Client: Which surface does my nanobody cover on this bacterial GIY-YIG domain-containing protein?

The target sequence is: MMEKQYAAYILTNRSNKVMYVGVTSNLERRLAQHKDKSVSGFAAKYRVDRLVYYELTNDVLSAIAREKEVKKWRREKKNRLVESINPQWIELEI

The starting nanobody is: EVQLVESGGGLVKPGGSLRLSCAASGFTISTYTMAWFRQAPGKEREFVSAIYRKGATNYVDSVKGRFTISRDNAKNSLYLQMNSLRAEDTAVYYCAALELGSLAEPNVDYWGQGTLVTVSS

Predicted complex (target, then binder):
């Protein structure tokens, strides 16, 4: 269950209008930090803590490259990525 | 070796029901997001439903309220209960397993071979 530990992920606020793209070596811990507001910056300021998409890998460089790629996309393309497996934009649990 | 084997497809009249099954071997489905996709003749494969690792579910709008995804971790099997079937549900239905979601079908880790559902008068 812990074979793939690196993640590129997408969070939103409750309305799904504000979006944050991140990368982490431990998605469970990072989500807990976002929920508790123990991370600083944009996501904490705008209450962006709902997980709507993630990709796991055992390759840290792939995770970083993917996060950088997704960050550059227009919002419509990010929306299509989320909707490919989460068309109802529900908050995902890991 | 990993296998996903779908079954339960067939011919059914509009308004009818079918239950699709997907037996998985070579991996444990509880560690994956499991999903159903479908491909109608002449169309691209489209997302139908997913059940995530912790049990939350998601459905494309056109099937919401009519289809129910479920899994049995003890039998390592995924199911799709399809009720109130319509002609537009006619398609080959595929079982899929993924740890990573992405824009394209090539990012699904494993695909089944598909089972045909035909909804016709």
């Amino acid at each position: 269950m812990m074979e793939k530990q690196y993640a590129a992920y997408i969070l939103t606020n409750r309305s799904n209008k504000v979006m944050y793209v991140g990368v982490t070596s431990n998605l469970e811990r990072r989500l807990a930090q976002h929920k508790d507001k123990s991370v600083s910056g944009f996501a904490a300021k705008y209450r962006v803590d709902r997980l709507v998409y993630y990709e796991l890998t055992n390759d840290v460089l792939s995770a970083i490259a993917r996060e950088k790629e997704v960050k550059k996309w227009r919002r419509e393309k990010k929306n299509r990525l989320v909707e490919s497996i989460n068309p109802q934009w529900i908050e995902l649990e890991i | 070796e990993v296998q996903l084997v779908e079954s339960g497809g067939g011919l059914v009249k509009p308004g009818g029901s079918l239950r699709l099954s997907c037996a998985a071997s070579g991996f444990t489905i509880s560690t994956y997001t499991m999903a159903w996709f479908r491909q109608a003749p002449g169309k691209e494969r489209e997302f139908v439903s997913a059940i995530y690792r912790k049990g939350a579910t998601n459905y494309v709008d056109s099937v919401k309220g009519r289809f129910t995804i479920s899994r049995d971790n003890a039998k390592n099997s995924l199911y799709l209960q399809m009720n109130s079937l319509r002609a537009e549900d006619t398609a080959v239905y595929y079982c899929a397993a993924l740890e990573l979601g992405s824009l394209a079908e090539p990012n699904v880790d494993y695909w089944g071979q598909g089972t045909l559902v035909t909804v016709s008068s």

Consultant: It covers target strand residues E55 and L56 and the stretch from I85 to the C-terminal I94. Binder framework residue F47 rests on target I85 and P87, CDR2 follows that terminal stretch, and CDR3 meets the strand. Numbering is sequential along each chain, not an antibody scheme. All structures and binding outcomes here are computed, and none is measured.

Client: Each candidate alters the template, meaning the best design so far. What does L100->M do?

Consultant: Binder L100, in CDR3, lies against target E55 and L56. Methionine is expected to reduce affinity. The candidate has no reliable pose, so contacts cannot explain why.

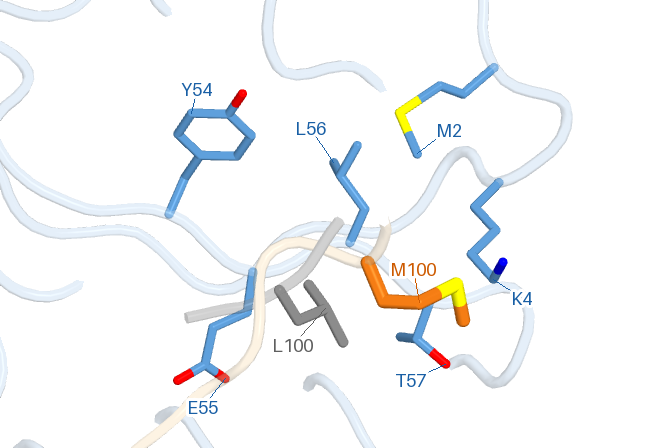
L100->M near target Y54, E55 and L56, with the old side chain gray, the new one orange and target residues blue. In every panel, a dashed line is a polar contact in that particular model; the text follows the consensus of the predictions, so the two can differ.

Client: What about L103->V?

Consultant: Binder L103, also in CDR3, only grazes target R66. Valine is computed to be unfavorable, and its placement is uncertain. A shorter, beta-branched side chain may suit this loop less well.

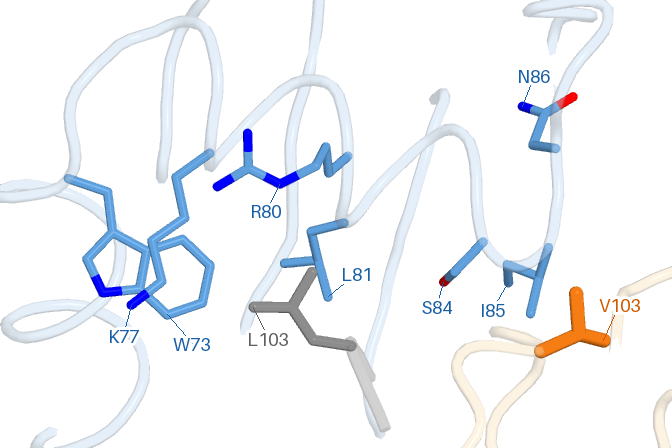
L103->V laid onto the template's pose, near target L81, S84 and I85.

Client: And L100->R?

Consultant: This again replaces the leucine against target E55 and L56. It is predicted to be beneficial and becomes the template. R100 merely brushes target L56, but the pose shifts. Binder R53 gains a hydrogen bond to the target I94 backbone, while the binder's G101 backbone and S102 bond to target Y54. Binder Y52 loses its bond to the target I85 backbone, and binder K54 lets go of I94. The benefit probably comes from this rearrangement more than from arginine's own contact.

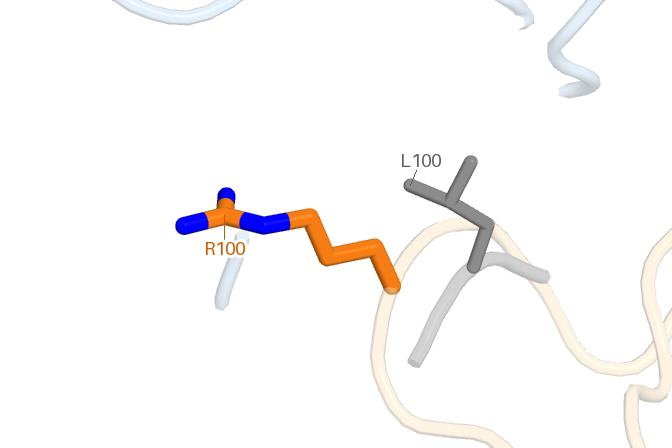
L100->R, with the old binder laid onto the new pose and no target residue close enough to draw.

Client: How does R100->P fare?

Consultant: The arginine lightly touches target L56. Proline is predicted to be strongly deleterious, leaving no dependable pose. Its ring restricts the backbone and removes the amide hydrogen, which may distort CDR3 beside the target strand.

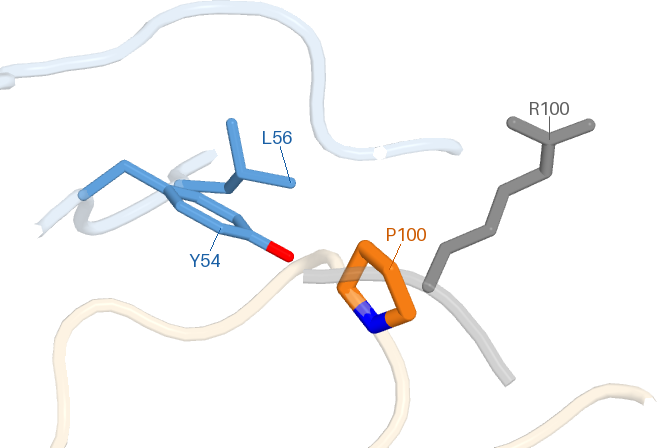
R100->P beside target Y54 and L56.

Client: What happens with Y52->R in CDR2?

Consultant: Binder Y52 nestles against target I90 and L92. The change is expected to reduce affinity sharply. No trustworthy pose emerges, but a charged group is plausibly a poor substitute for an aromatic ring on this hydrophobic patch.

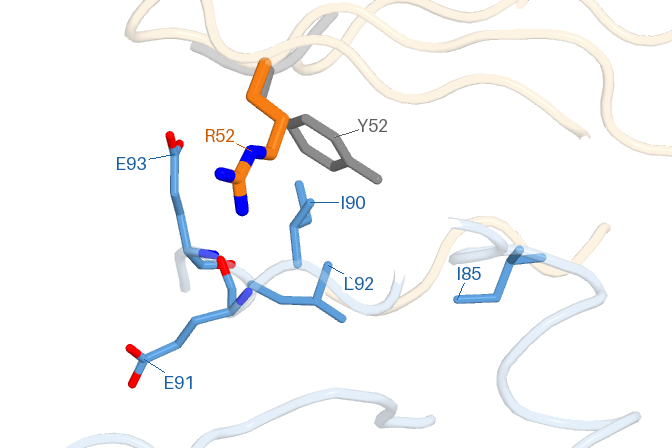
Y52->R laid onto the template's pose, near target I85, I90 and L92.

Client: And G101->R?

Consultant: Binder G101, in CDR3, hydrogen-bonds through its backbone to target Y54. Arginine is computed to be highly unfavorable, and the binding arrangement is unresolved. The loop may need glycine's small size or its unusual backbone freedom.

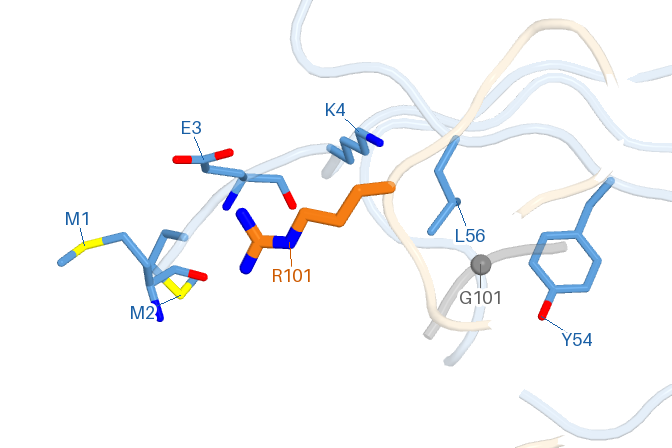
G101->R laid onto the template's pose, near target K4, Y54 and L56.

Client: What does S102->D do next door?

Consultant: Binder S102 sits against target Y54 and hydrogen-bonds to its backbone. Aspartate is predicted to be strongly deleterious, with no reliable contacts to describe. Unlike serine's hydroxyl, its carboxylate cannot donate a hydrogen bond, and burying the charge could be costly.

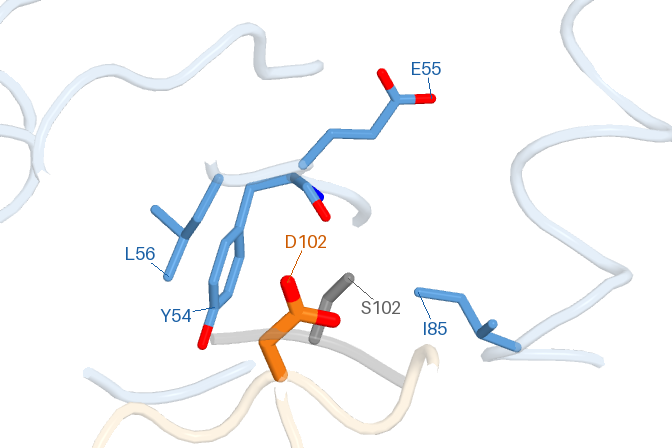
S102->D beside target Y54, E55, L56 and I85.

Client: How about R53->Y?

Consultant: Binder R53, in CDR2, hydrogen-bonds to the backbone of target I94. Tyrosine is expected to reduce affinity greatly, and the nanobody cannot be placed with confidence. Because I94 ends the target chain, a long, positive side chain may suit its terminal carboxylate better than a neutral ring.

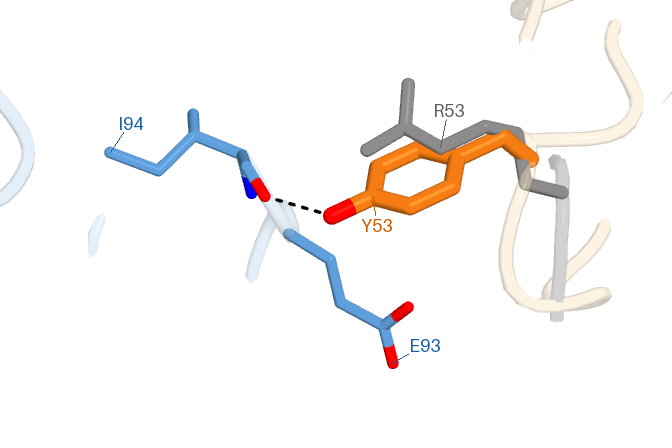
R53->Y beside target E93 and I94.

Client: Suppose the change is S102->F?

Consultant: That removes the serine bonded to the target Y54 backbone. The candidate is computed to be very unfavorable. Its pose is uncertain, though phenylalanine lacks the hydroxyl and may be too bulky so near the strand.

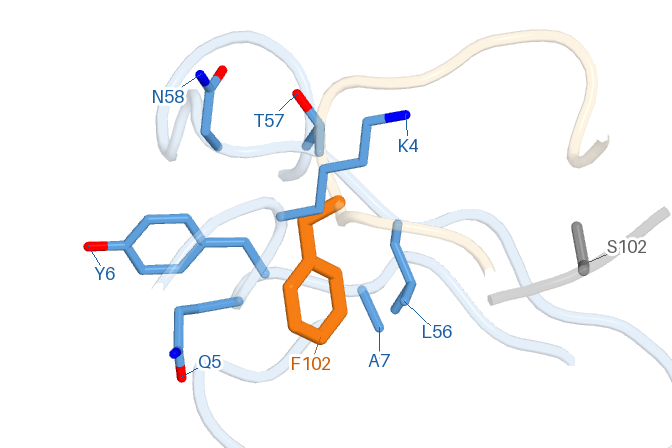
S102->F laid onto the template's pose, near target K4, Y6 and L56.

Client: And S102->G?

Consultant: Here the side chain touching target Y54 disappears altogether. This is predicted to be deleterious, though less so than aspartate or phenylalanine. Glycine makes a backbone hydrogen bond to target Y54, but serine's packing is gone, and binder N107 no longer rests on target L56. Smallness seems to preserve the pose without replacing what serine contributes.

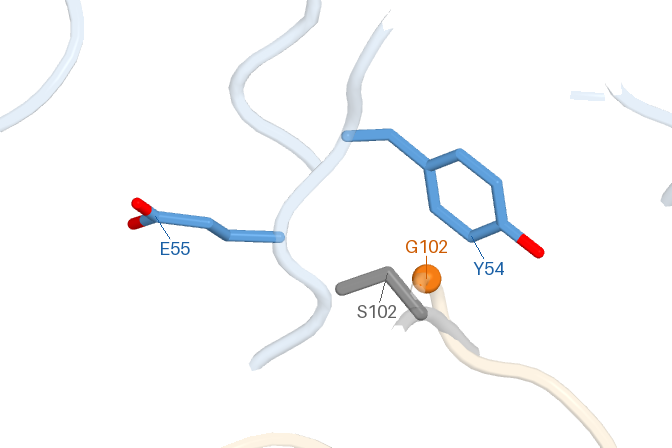
S102->G beside target Y54 and E55.

Client: What is the prediction for G101->F?

Consultant: The template's glycine meets target Y54 through a backbone hydrogen bond. Phenylalanine is expected to reduce affinity severely, and no credible pose results. With charged and aromatic replacements faring alike, crowding or backbone strain is a likelier cause than charge.

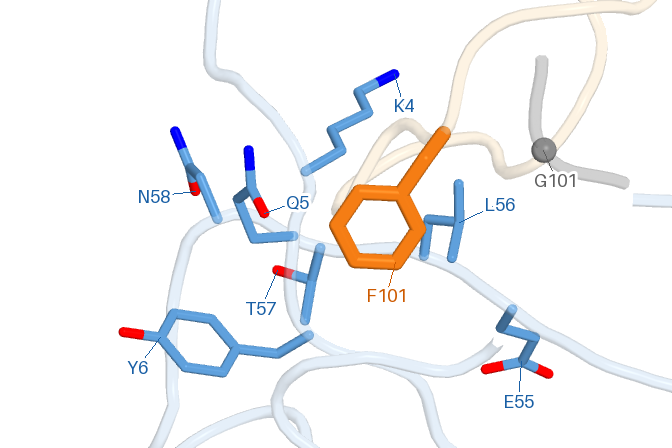
G101->F laid onto the template's pose, near target K4, E55 and L56.

Client: Where does R53->L lead?

Consultant: It replaces the arginine that reaches the target I94 backbone. Leucine is computed to be strongly unfavorable. Its backbone bonds to target E93, but the I94 bond is gone, as are hydrogen bonds from binder Y59 to target Q88 and from binder N107 to target L56. Losing a polar anchor here may loosen distant parts of the interface.

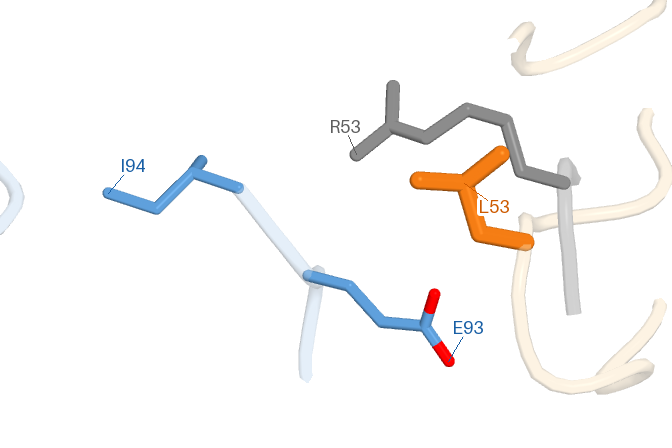
R53->L beside target E93 and I94.

Client: What about S102->I?

Consultant: The serine both touches target Y54 and bonds to its backbone. Isoleucine is predicted to be highly deleterious, without a well-defined pose. Taken with the other replacements, this suggests the site prefers something both small and able to donate a hydrogen bond.

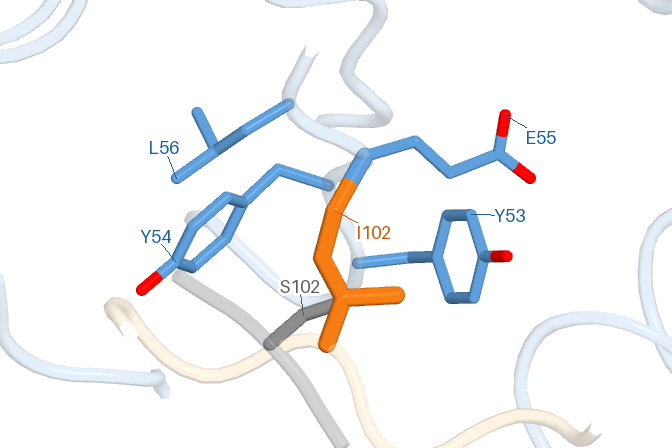
S102->I beside target Y53, Y54, E55 and L56.

Client: How does K54->F compare with the template?

Consultant: Binder K54, in CDR2, lies along target E93 and bonds to it through its own backbone. Phenylalanine is expected to reduce affinity substantially. The new contacts are uncertain, but lysine's positive charge presumably suits the acidic neighbor better than a hydrophobic ring does.

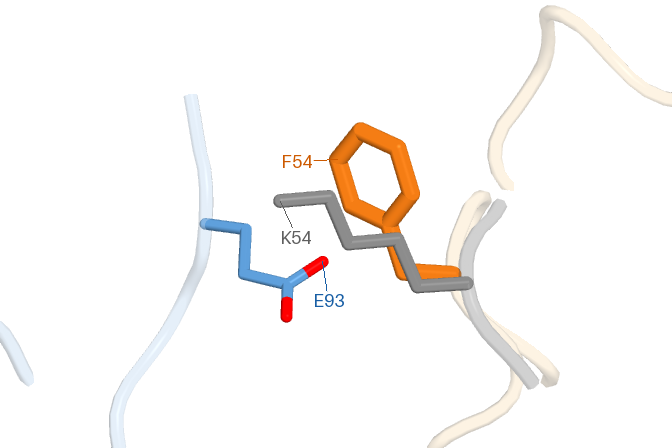
K54->F beside target E93.

Client: And R53->H?

Consultant: The arginine supplies the hydrogen bond to the target I94 backbone. Histidine is computed to be unfavorable, although less so than tyrosine or leucine. It only skims target E93 and I94. Its compact, polar ring may be better tolerated, yet too short to make arginine's bond.

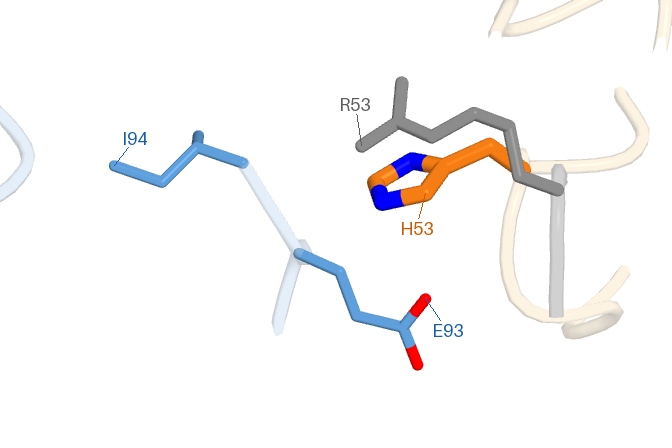
R53->H beside target E93 and I94.

Client: What does L98->S do?

Consultant: Binder L98, near the start of CDR3, has no persistent contact with the target. Serine is predicted to be strongly beneficial, and this candidate becomes the template. S98 makes no lasting contact either. However, binder R100 now hydrogen-bonds to the target K4 backbone and settles against target L56, and its own backbone bonds to target Y54, while binder G101 loses that bond. The effect appears indirect: a smaller, polar residue may let CDR3 fit the strand more closely.

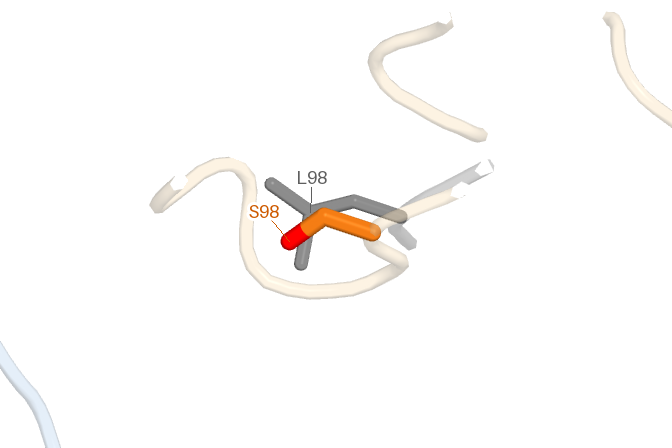
L98->S, with no target residue close enough to draw.

Client: Which design comes out best overall?

Consultant: The one carrying L100->R and L98->S, which together are expected to enhance affinity greatly over the start. Its interface is predicted with confidence.

Its sequence is: EVQLVESGGGLVKPGGSLRLSCAASGFTISTYTMAWFRQAPGKEREFVSAIYRKGATNYVDSVKGRFTISRDNAKNSLYLQMNSLRAEDTAVYYCAASERGSLAEPNVDYWGQGTLVTVSS

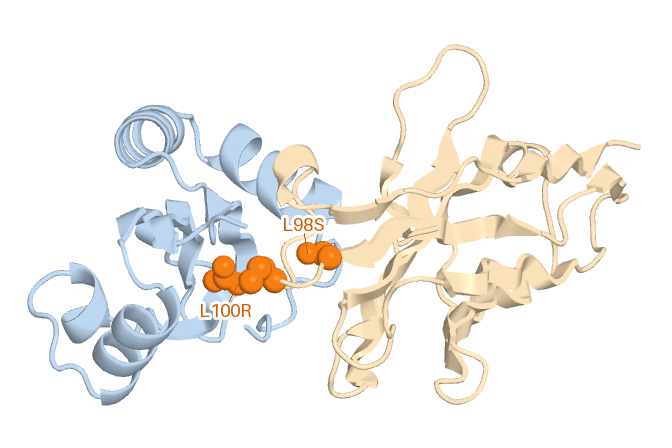
The whole final complex, with the target pale blue, the binder pale orange and the changed side chains, S98 and R100, as orange spheres.

Client: So what does this target want from a binder?

Consultant: The predictions favor a CDR3 that hydrogen-bonds along the target strand at Y54 and L56. That means arginine at binder position 100, reaching target K4, then glycine at 101 and a small hydroxyl side chain at 102, with serine preferred over leucine at 98. Binder N107 also engages target L56, binder P106 bonds through its backbone to target K4, and binder L103 covers target I85.

Along the target's terminal stretch, they favor aromatic binder Y52 on the hydrophobic I90 and L92, and long, positive binder R53 and K54 near the acidic chain end, although the R53 bond is not among the final design's contacts. Binder F47 covers target I85 and P87, binder N58 bonds to target N86 and Q88, and binder Y59 and K64 also meet Q88, but no candidate tests those positions.

The predictions argue against methionine or proline at binder position 100, bulk at 101 or 102, aspartate or glycine at 102, valine at 103, arginine at 52, and trading the basic residues at 53 and 54 for rings or hydrophobic side chains.